The target was a bacterial HicB family antitoxin, from a type II toxin-antitoxin system.

Target sequence: MKYKGYQAVFKYDDEAELFHGEVIGTRDVIFFEGTSVEELSKEFRFSIDDYLAMCAERGQEPDKPFSGRIPLRISPEIHRAASAVAKSEGKSLNAWLAETIERAV

Starting 70-residue minibinder: NKEEEIARELKKALKEGGLEGKLISLREMMEYAFKYLKEKGFSEEAIKRQAFRLYRKERKKLRKKKKKKQ

Predicted starting complex, target first:
Amino acid sequence: MKYKGYQAVFKYDDEAELFHGEVIGTRDVIFFEGTSVEELSKEFRFSIDDYLAMCAERGQEPDKPFSGRIPLRISPEIHRAASAVAKSEGKSLNAWLAETIERAV
Amino acid sequence: NKEEEIARELKKALKEGGLEGKLISLREMMEYAFKYLKEKGFSEEAIKRQAFRLYRKERKKLRKKKKKKQ
């Protein structure tokens, strides 16, 4: 479920007989709920628009969803070691790092 | 009902803390809710739901006030 660059996940609560949704990849919390998938999608878009309006009213920059781009700072020693390993495997440093993170998660 | 109790406690805390009618984010509402209700033994999921619902009610009130002033 995606809207204006935000992505969300949802689950059905059998006891409450409704869906609970949450935007992922932001430090700010954005929730929504609905009794059908159609209502849930509508509530998702409303919650994003309301969040953006609140940010504007407060003079705050909206928290952006994770894009897959990460600024990384590591020691020169680790940079050298990682570069050497990536080269020995025939990979770019970025590709090697991405694979390494994927294994760790 | 624990959820109803959580809702009453949180609404009371919001009023007593002087946050009623203020423009706060859902993240701030949740931080406040966990801080206030941490020691009372409510489940985190129930606290999150009631914080969300109270946030939506407060946002609705603020939108009504904005309309009235226009």
């Amino acid at each position: 479920m995606k809207y204006k660059g935000y992505q969300a996940v949802f689950k059905y609560d059998d006891e409450a007989e409704l869906f609970h949704g949450e935007v992922i990849g932001t430090r700010d919390v954005i929730f929504f709920e609905g009794t059908s998938v159609e209502e849930l999608s509508k509530e998702f878009r409303f919650s994003i628009d309301d969040y953006l309006a609140m940010c504007a009213e407060r003079g705050q920059e909206p928290d952006k969803p994770f894009s897959g781009r990460i600024p990384l700072r590591i020691s020169p020693e680790i940079h050298r070691a990682a570069s050497a390993v990536a080269k020995s495997e025939g990979k770019s440093l970025n590709a090697w790092l991405a694979e390494t993170i994927e294994r760790a998660v | 009902n624990k959820e109803e109790e959580i809702a009453r406690e949180l609404k009371k805390a919001l009023k007593e803390g002087g946050l009623e009618g203020k423009l706060i984010s859902l993240r701030e509402m949740m931080e406040y809710a966990f801080k206030y209700l941490k020691e009372k033994g409510f489940s985190e999921e129930a606290i999150k739901r009631q914080a969300f619902r109270l946030y939506r009610k407060e946002r609705k009130k603020l939108r009504k006030k904005k309309k009235k002033k226009q």

The site spanned target strands and loops, including Val29 to Glu33, and a helical face from Glu43 to Arg58. Every structure here, and every gain, loss or tie, was a computational estimate rather than a measurement. Each design added mutations to the running best binder.

## Design 1

Glu28Gln/Met30Phe/Arg59Ser replaced three interface residues. Glu28 had paired with target Arg58, Met30 had rested on target Val29 and Phe31, and Arg59 had bridged target Asp50 and Glu57. Predicted affinity was far lower. No reliable pose emerged, perhaps because two charged anchors vanished together.

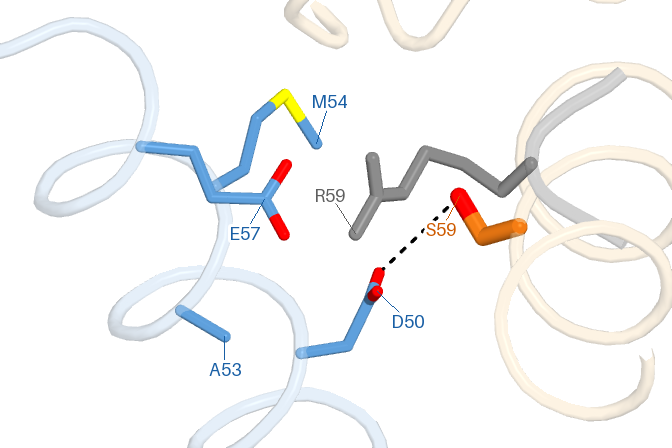
Arg59Ser near target Asp50, Met54 and Glu57, with the old side chain gray, the new one orange and target residues blue. Here and below, any dashes link polar atoms that lie close in one sampled model; the text follows the consensus of the predictions, so the two can differ.

## Design 2

Leu23Asp/Phe52Leu changed a loop leucine lying against target Met54, Glu57 and Arg58, and a helix 3 phenylalanine covering target Phe31, Phe32 and Glu33. Predicted affinity was about the same. Leu52 kept those strand contacts. Asp23 hydrogen-bonded to target Arg58 through its backbone, but its negative charge near target Glu57 may have offset that.

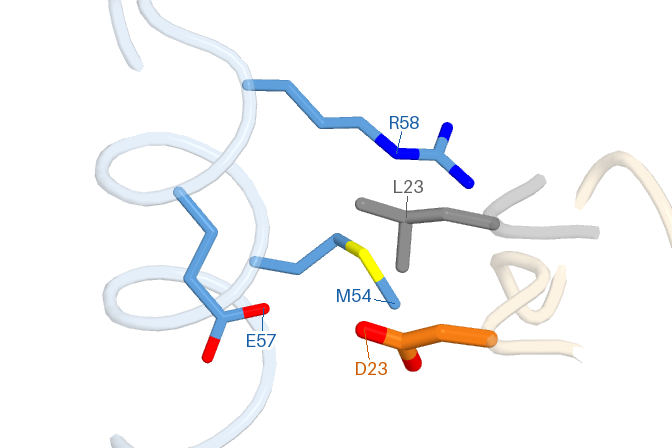
Leu23Asp beside target Met54, Glu57 and Arg58.

## Design 3

Arg27Thr/Phe52Leu paired the same strand-facing mutation with one in helix 2, where Arg27 had bridged to target Asp28 and touched target Val29. Predicted affinity was higher, making this the running best. Thr27 hydrogen-bonded to the backbone of target Val29, Leu52 preserved its packing, and binder Arg56 gained a hydrogen bond to target Ser47. A short polar side chain may have suited the exposed backbone.

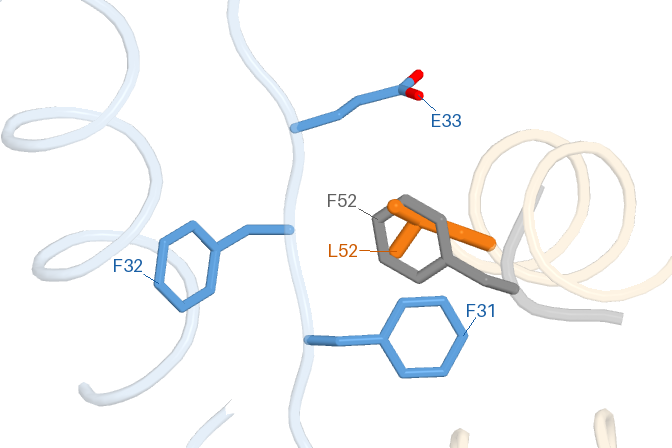
Phe52Leu against target Phe31, Phe32 and Glu33.

## Design 4

In the running best, Ser25 touched target Met54, while Arg49 and Arg53 paired with target Asp13 and Glu33, respectively. Ser25Phe/Arg49Asn/Arg53Tyr was much less likely to bind, by the model. Its placement was uncertain; lost salt bridges and a bulkier loop were both plausible causes.

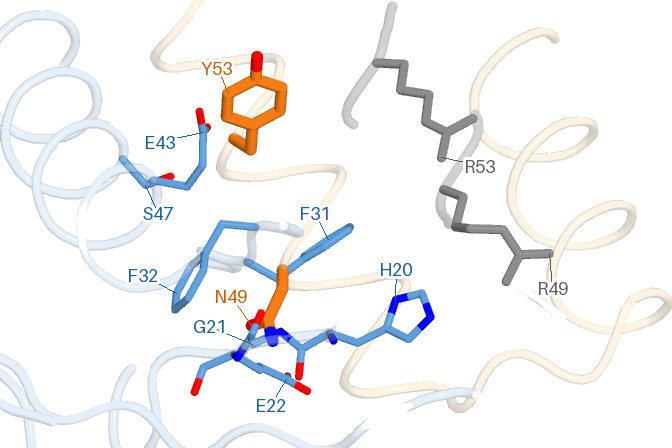
Arg53Tyr and Arg49Asn, overlaid on the earlier pose, near target His20, Phe31 and Phe32.

## Design 5

Thr27Phe/Leu52Glu altered the threonine bonded to target Val29 and the leucine over target Phe31 to Glu33. Predicted affinity fell sharply, with no dependable pose. Phenylalanine could not supply threonine's hydroxyl, and glutamate probably sat poorly among aromatic rings beside another acid.

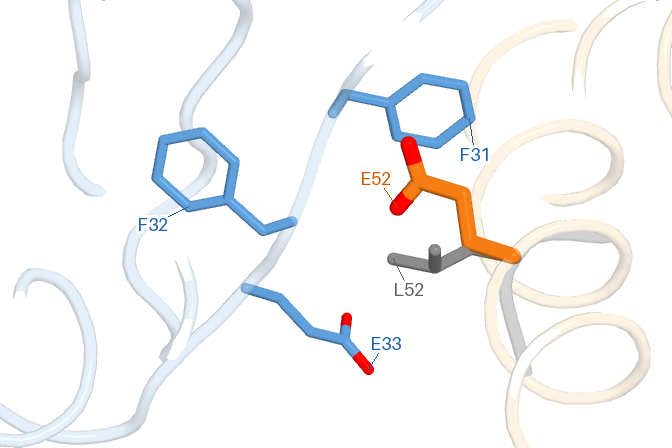
Leu52Glu, overlaid on the earlier pose, with target Phe31, Phe32 and Glu33.

## Design 6

Arg49Ser/Lys66Glu removed a salt bridge to target Asp13 and a glancing contact with target Glu57. By the model, binding was about as likely as before. Ser49 hydrogen-bonded to target Glu33, possibly compensating, while Glu66 made no lasting contact.

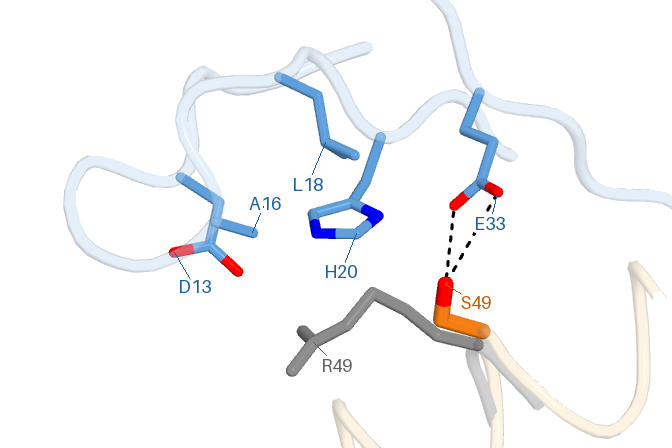
Arg49Ser among target Asp13, His20 and Glu33.

## Design 7

Glu28Arg/Leu52Met/Arg63Gln changed the partners of target Arg58, the Phe31 strand and Asp50, respectively. Predicted affinity was lower. The binder adopted a different pose: Arg28 paired with target Asp50 and Glu57, Met52 only grazed target Glu33, and Gln63 hydrogen-bonded to target Glu39. The charge reversal may have drawn the binder away from its strand packing.

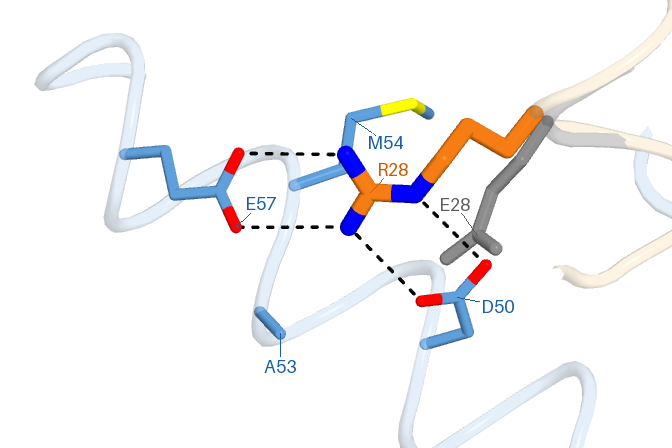
Glu28Arg near target Asp50, Met54 and Glu57, with the old binder overlaid on the new pose.

## Design 8

Ile24Trp/Arg53Phe put aromatic rings in place of a loop residue brushing target Met54 and Arg58 and the arginine paired with target Glu33. The model rated binding far less likely and found no convincing pose. As in design 4, added loop bulk and loss of Arg53 could not be disentangled.

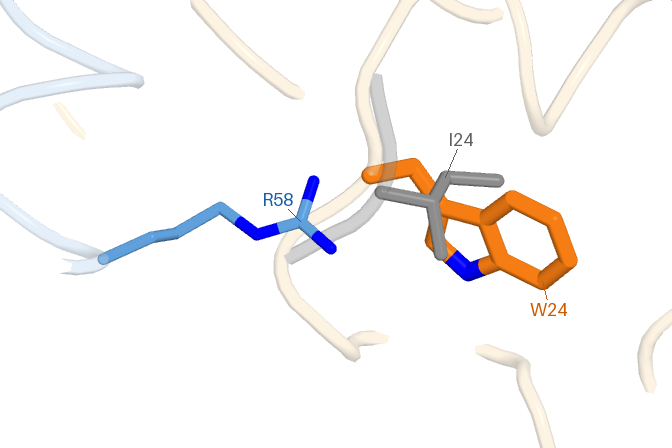
Ile24Trp near target Arg58.

## Design 9

Leu26 had packed against target Val29, Ile30 and Phe31, Arg49 had paired with target Asp13, and Leu52 had covered the strand. With Leu26Ser/Arg49Leu/Leu52Phe, predicted affinity was much lower. Phe52 kept the strand contacts, but Leu49 scarcely reached target Glu33, and Ser26 traded its packing for a hydrogen bond to the target Val29 backbone. Serine was probably too short. Salt bridges from binder Arg59 to target Glu57 and binder Arg63 to target Asp50 also disappeared.

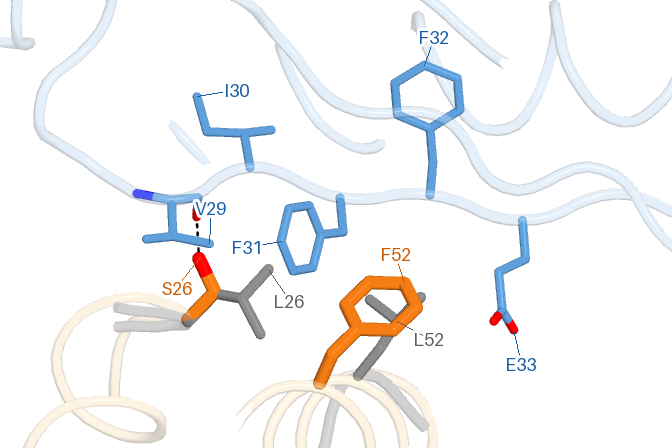
Leu52Phe and Leu26Ser along target Val29 to Glu33.

## Design 10

Arg49Gln/Arg56Gln neutralized two helix 3 arginines. Arg49 had bridged to target Asp13, while Arg56 had engaged target Glu43, Phe46 and Ser47. The design was less likely to bind, by the model. Gln49 rested on target His20, and Gln56 just brushed target Glu43. Since design 6 had tolerated losing Arg49, Arg56 seemed the costlier loss.

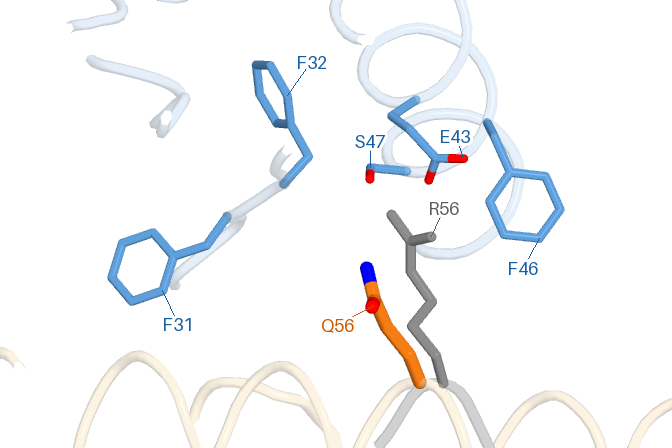
Arg56Gln near target Glu43, Phe46 and Ser47.

## Design 11

Lys48Tyr/Leu52Met/Arg59Ser changed two residues packed on target Phe31 and the arginine spanning target Asp50 and Glu57. Predicted affinity dropped steeply, and no pose was trustworthy. Disturbing the strand and helix contacts together may have left too little to hold the binder.

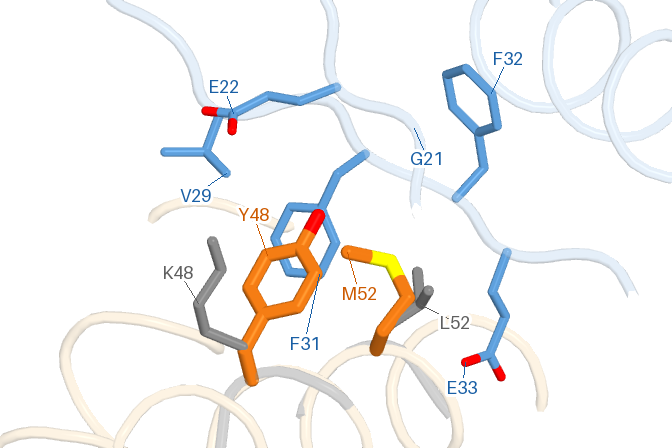
Leu52Met and Lys48Tyr, overlaid on the earlier pose, near target Phe31, Phe32 and Glu33.

## Design 12

Arg59Tyr/Arg63Tyr replaced two arginines paired with target Asp50, the first also reaching target Glu57 and Met54. Binding became far less likely, by the model, with no settled placement. Neutral rings presumably could not satisfy this acidic patch.

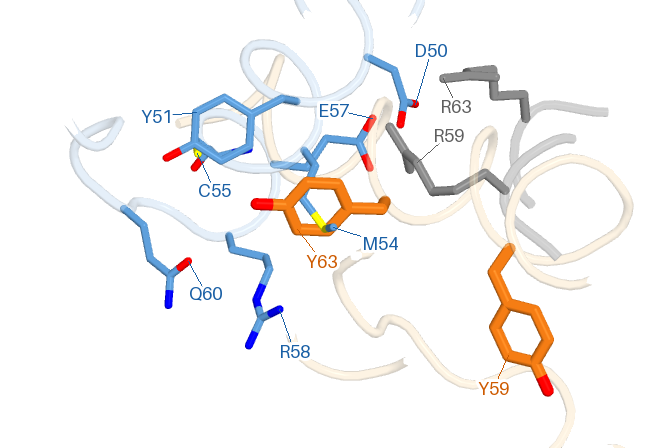
Arg59Tyr and Arg63Tyr, overlaid on the earlier pose, near target Asp50, Met54 and Glu57.

## Design 13

Leu23Asn/Leu26Gln/Tyr32Leu changed the leucine against target Met54, Glu57 and Arg58, the leucine on target Val29 to Phe31, and a tyrosine without steady target contact. Predicted affinity rose, and this became the running best. Asn23 hydrogen-bonded to target Glu57 and, through its backbone, to target Arg58, avoiding the repulsion of Asp23. Unlike Ser26, Gln26 kept packing on target Ile30 and Phe31, and it bonded to the latter's backbone. Leu32 stayed off the interface. Either amide could have contributed.

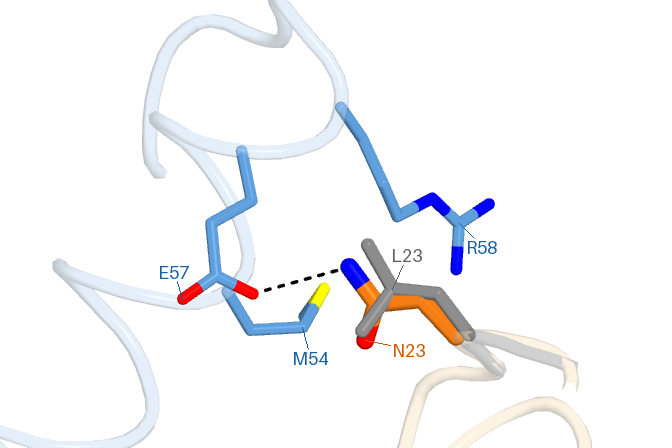
Leu23Asn beside target Met54, Glu57 and Arg58.

## Design 14

Ala13Lys/Leu62Trp/Arg63Leu altered two residues with no steady target contact, plus an arginine paired with target Asp50. The model judged it more likely to bind, so it became the running best. Trp62 lay against target Glu57, Leu63 grazed that residue, and Lys13 stayed clear of the target. Binder Tyr55 gained packing on target Met54, and binder Glu45 paired with target Lys11. These additions apparently outweighed the lost salt bridge and some lost packing at binder positions 23, 25 and 27.

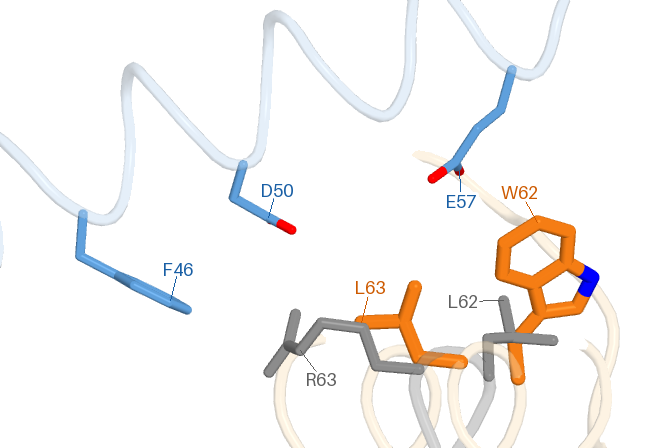
Arg63Leu and Leu62Trp near target Phe46, Asp50 and Glu57.

## Design 15

Asn23Gln/Arg59Leu changed the asparagine bonded to target Glu57 and Arg58 and the arginine bridging target Asp50 and Glu57. Predicted affinity declined. Gln23 kept the backbone bond and touched target Met54, while Leu59 packed on target Phe46 and Asp50. Both lost their polar links to target Glu57, for which packing seemed a poor substitute.

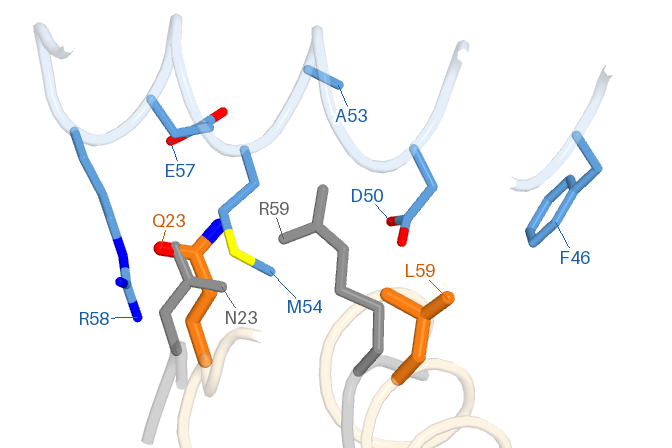
Arg59Leu and Asn23Gln near target Phe46, Asp50, Met54, Glu57 and Arg58.

## Design 16

Glu39Asp/Ala51Gly/Lys64Ala involved helix residues with no persistent target contacts. Predicted affinity was essentially unchanged. The replacements made none either, and the loss of binder Glu45's salt bridge to target Lys11 may have been balanced by relief of its repulsion with target Asp13.

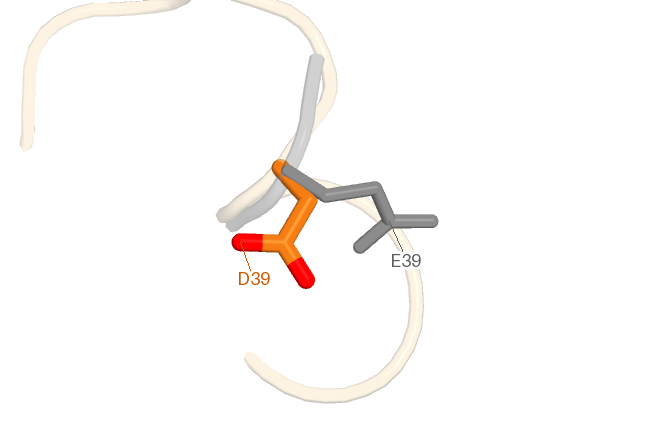
Glu39Asp, with no target residue close enough to draw.

## Design 17

Asn23Trp/Glu28Tyr/Arg59His replaced three polar partners of target Asp50, Glu57 and Arg58 with rings. This design was much less likely to bind, by the model. No credible pose formed, probably because the network of charges and hydrogen bonds along the target helix was dismantled.

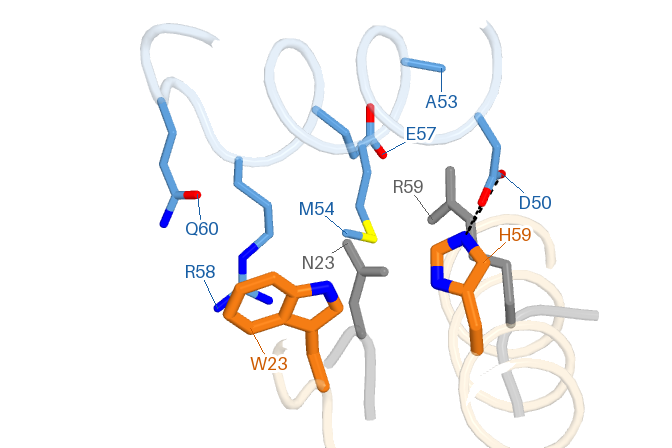
Arg59His and Asn23Trp near target Asp50, Met54, Glu57 and Arg58.

## Design 18

Lys38Gly/Glu39Asp/Lys64Ala shortened three side chains that had no regular contact with the target. Predicted affinity stayed roughly level. The new residues also remained outside the interface, which likely explained the tie.

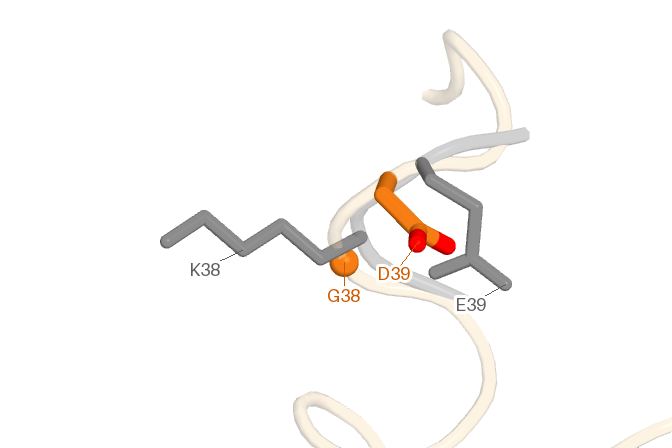
Lys38Gly and Glu39Asp, with no target residue within drawing range.

## What the target favored

Design 14 was the best overall, carrying the mutations from designs 3, 13 and 14. Its interface was confidently modelled, and its predicted affinity was far higher than the starting binder's.

Final sequence: NKEEEIARELKKKLKEGGLEGKNISQTEMMELAFKYLKEKGFSEEAIKRQALRLYRKERKKWLKKKKKKQ

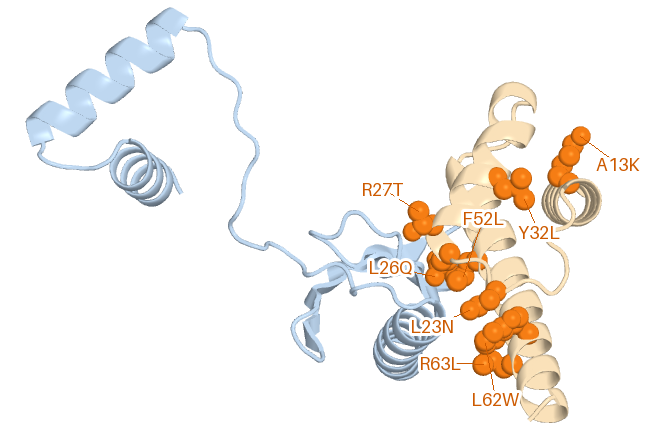
The final complex, with the target pale blue, the binder pale orange and side chains that differ from the start as orange spheres.

Because mutations came in groups, individual roles remained inferences. Along the target's Val29 to Glu33 stretch, the predictions favored leucine at binder position 52, with phenylalanine also fitting, and packing from binder Met30 and Lys48. Beside these, they favored backbone hydrogen bonds from a short Thr27 and a longer Gln26 that could also pack. Binder Arg53 supplied the charge opposite target Glu33.

Along the target helix, the predictions favored complementary charges: binder Arg56 for target Glu43, binder Arg59 for target Asp50 and Glu57, and binder Glu28 for target Arg58. Neutral Asn23 and the rings of Tyr55 and Trp62 completed this part of the binder's interface. Its arginines at 49 and 63 were replaceable in some combinations, and changes away from the interface at 38, 39, 51 and 64 mattered little.

The predictions argued against replacing binder Glu28, Arg53, Arg56 or Arg59, since every design that did so had lower computed affinity. They also disfavored combinations placing large rings at binder positions 23 to 25 or 27, serine at 26, or glutamate or methionine at 52.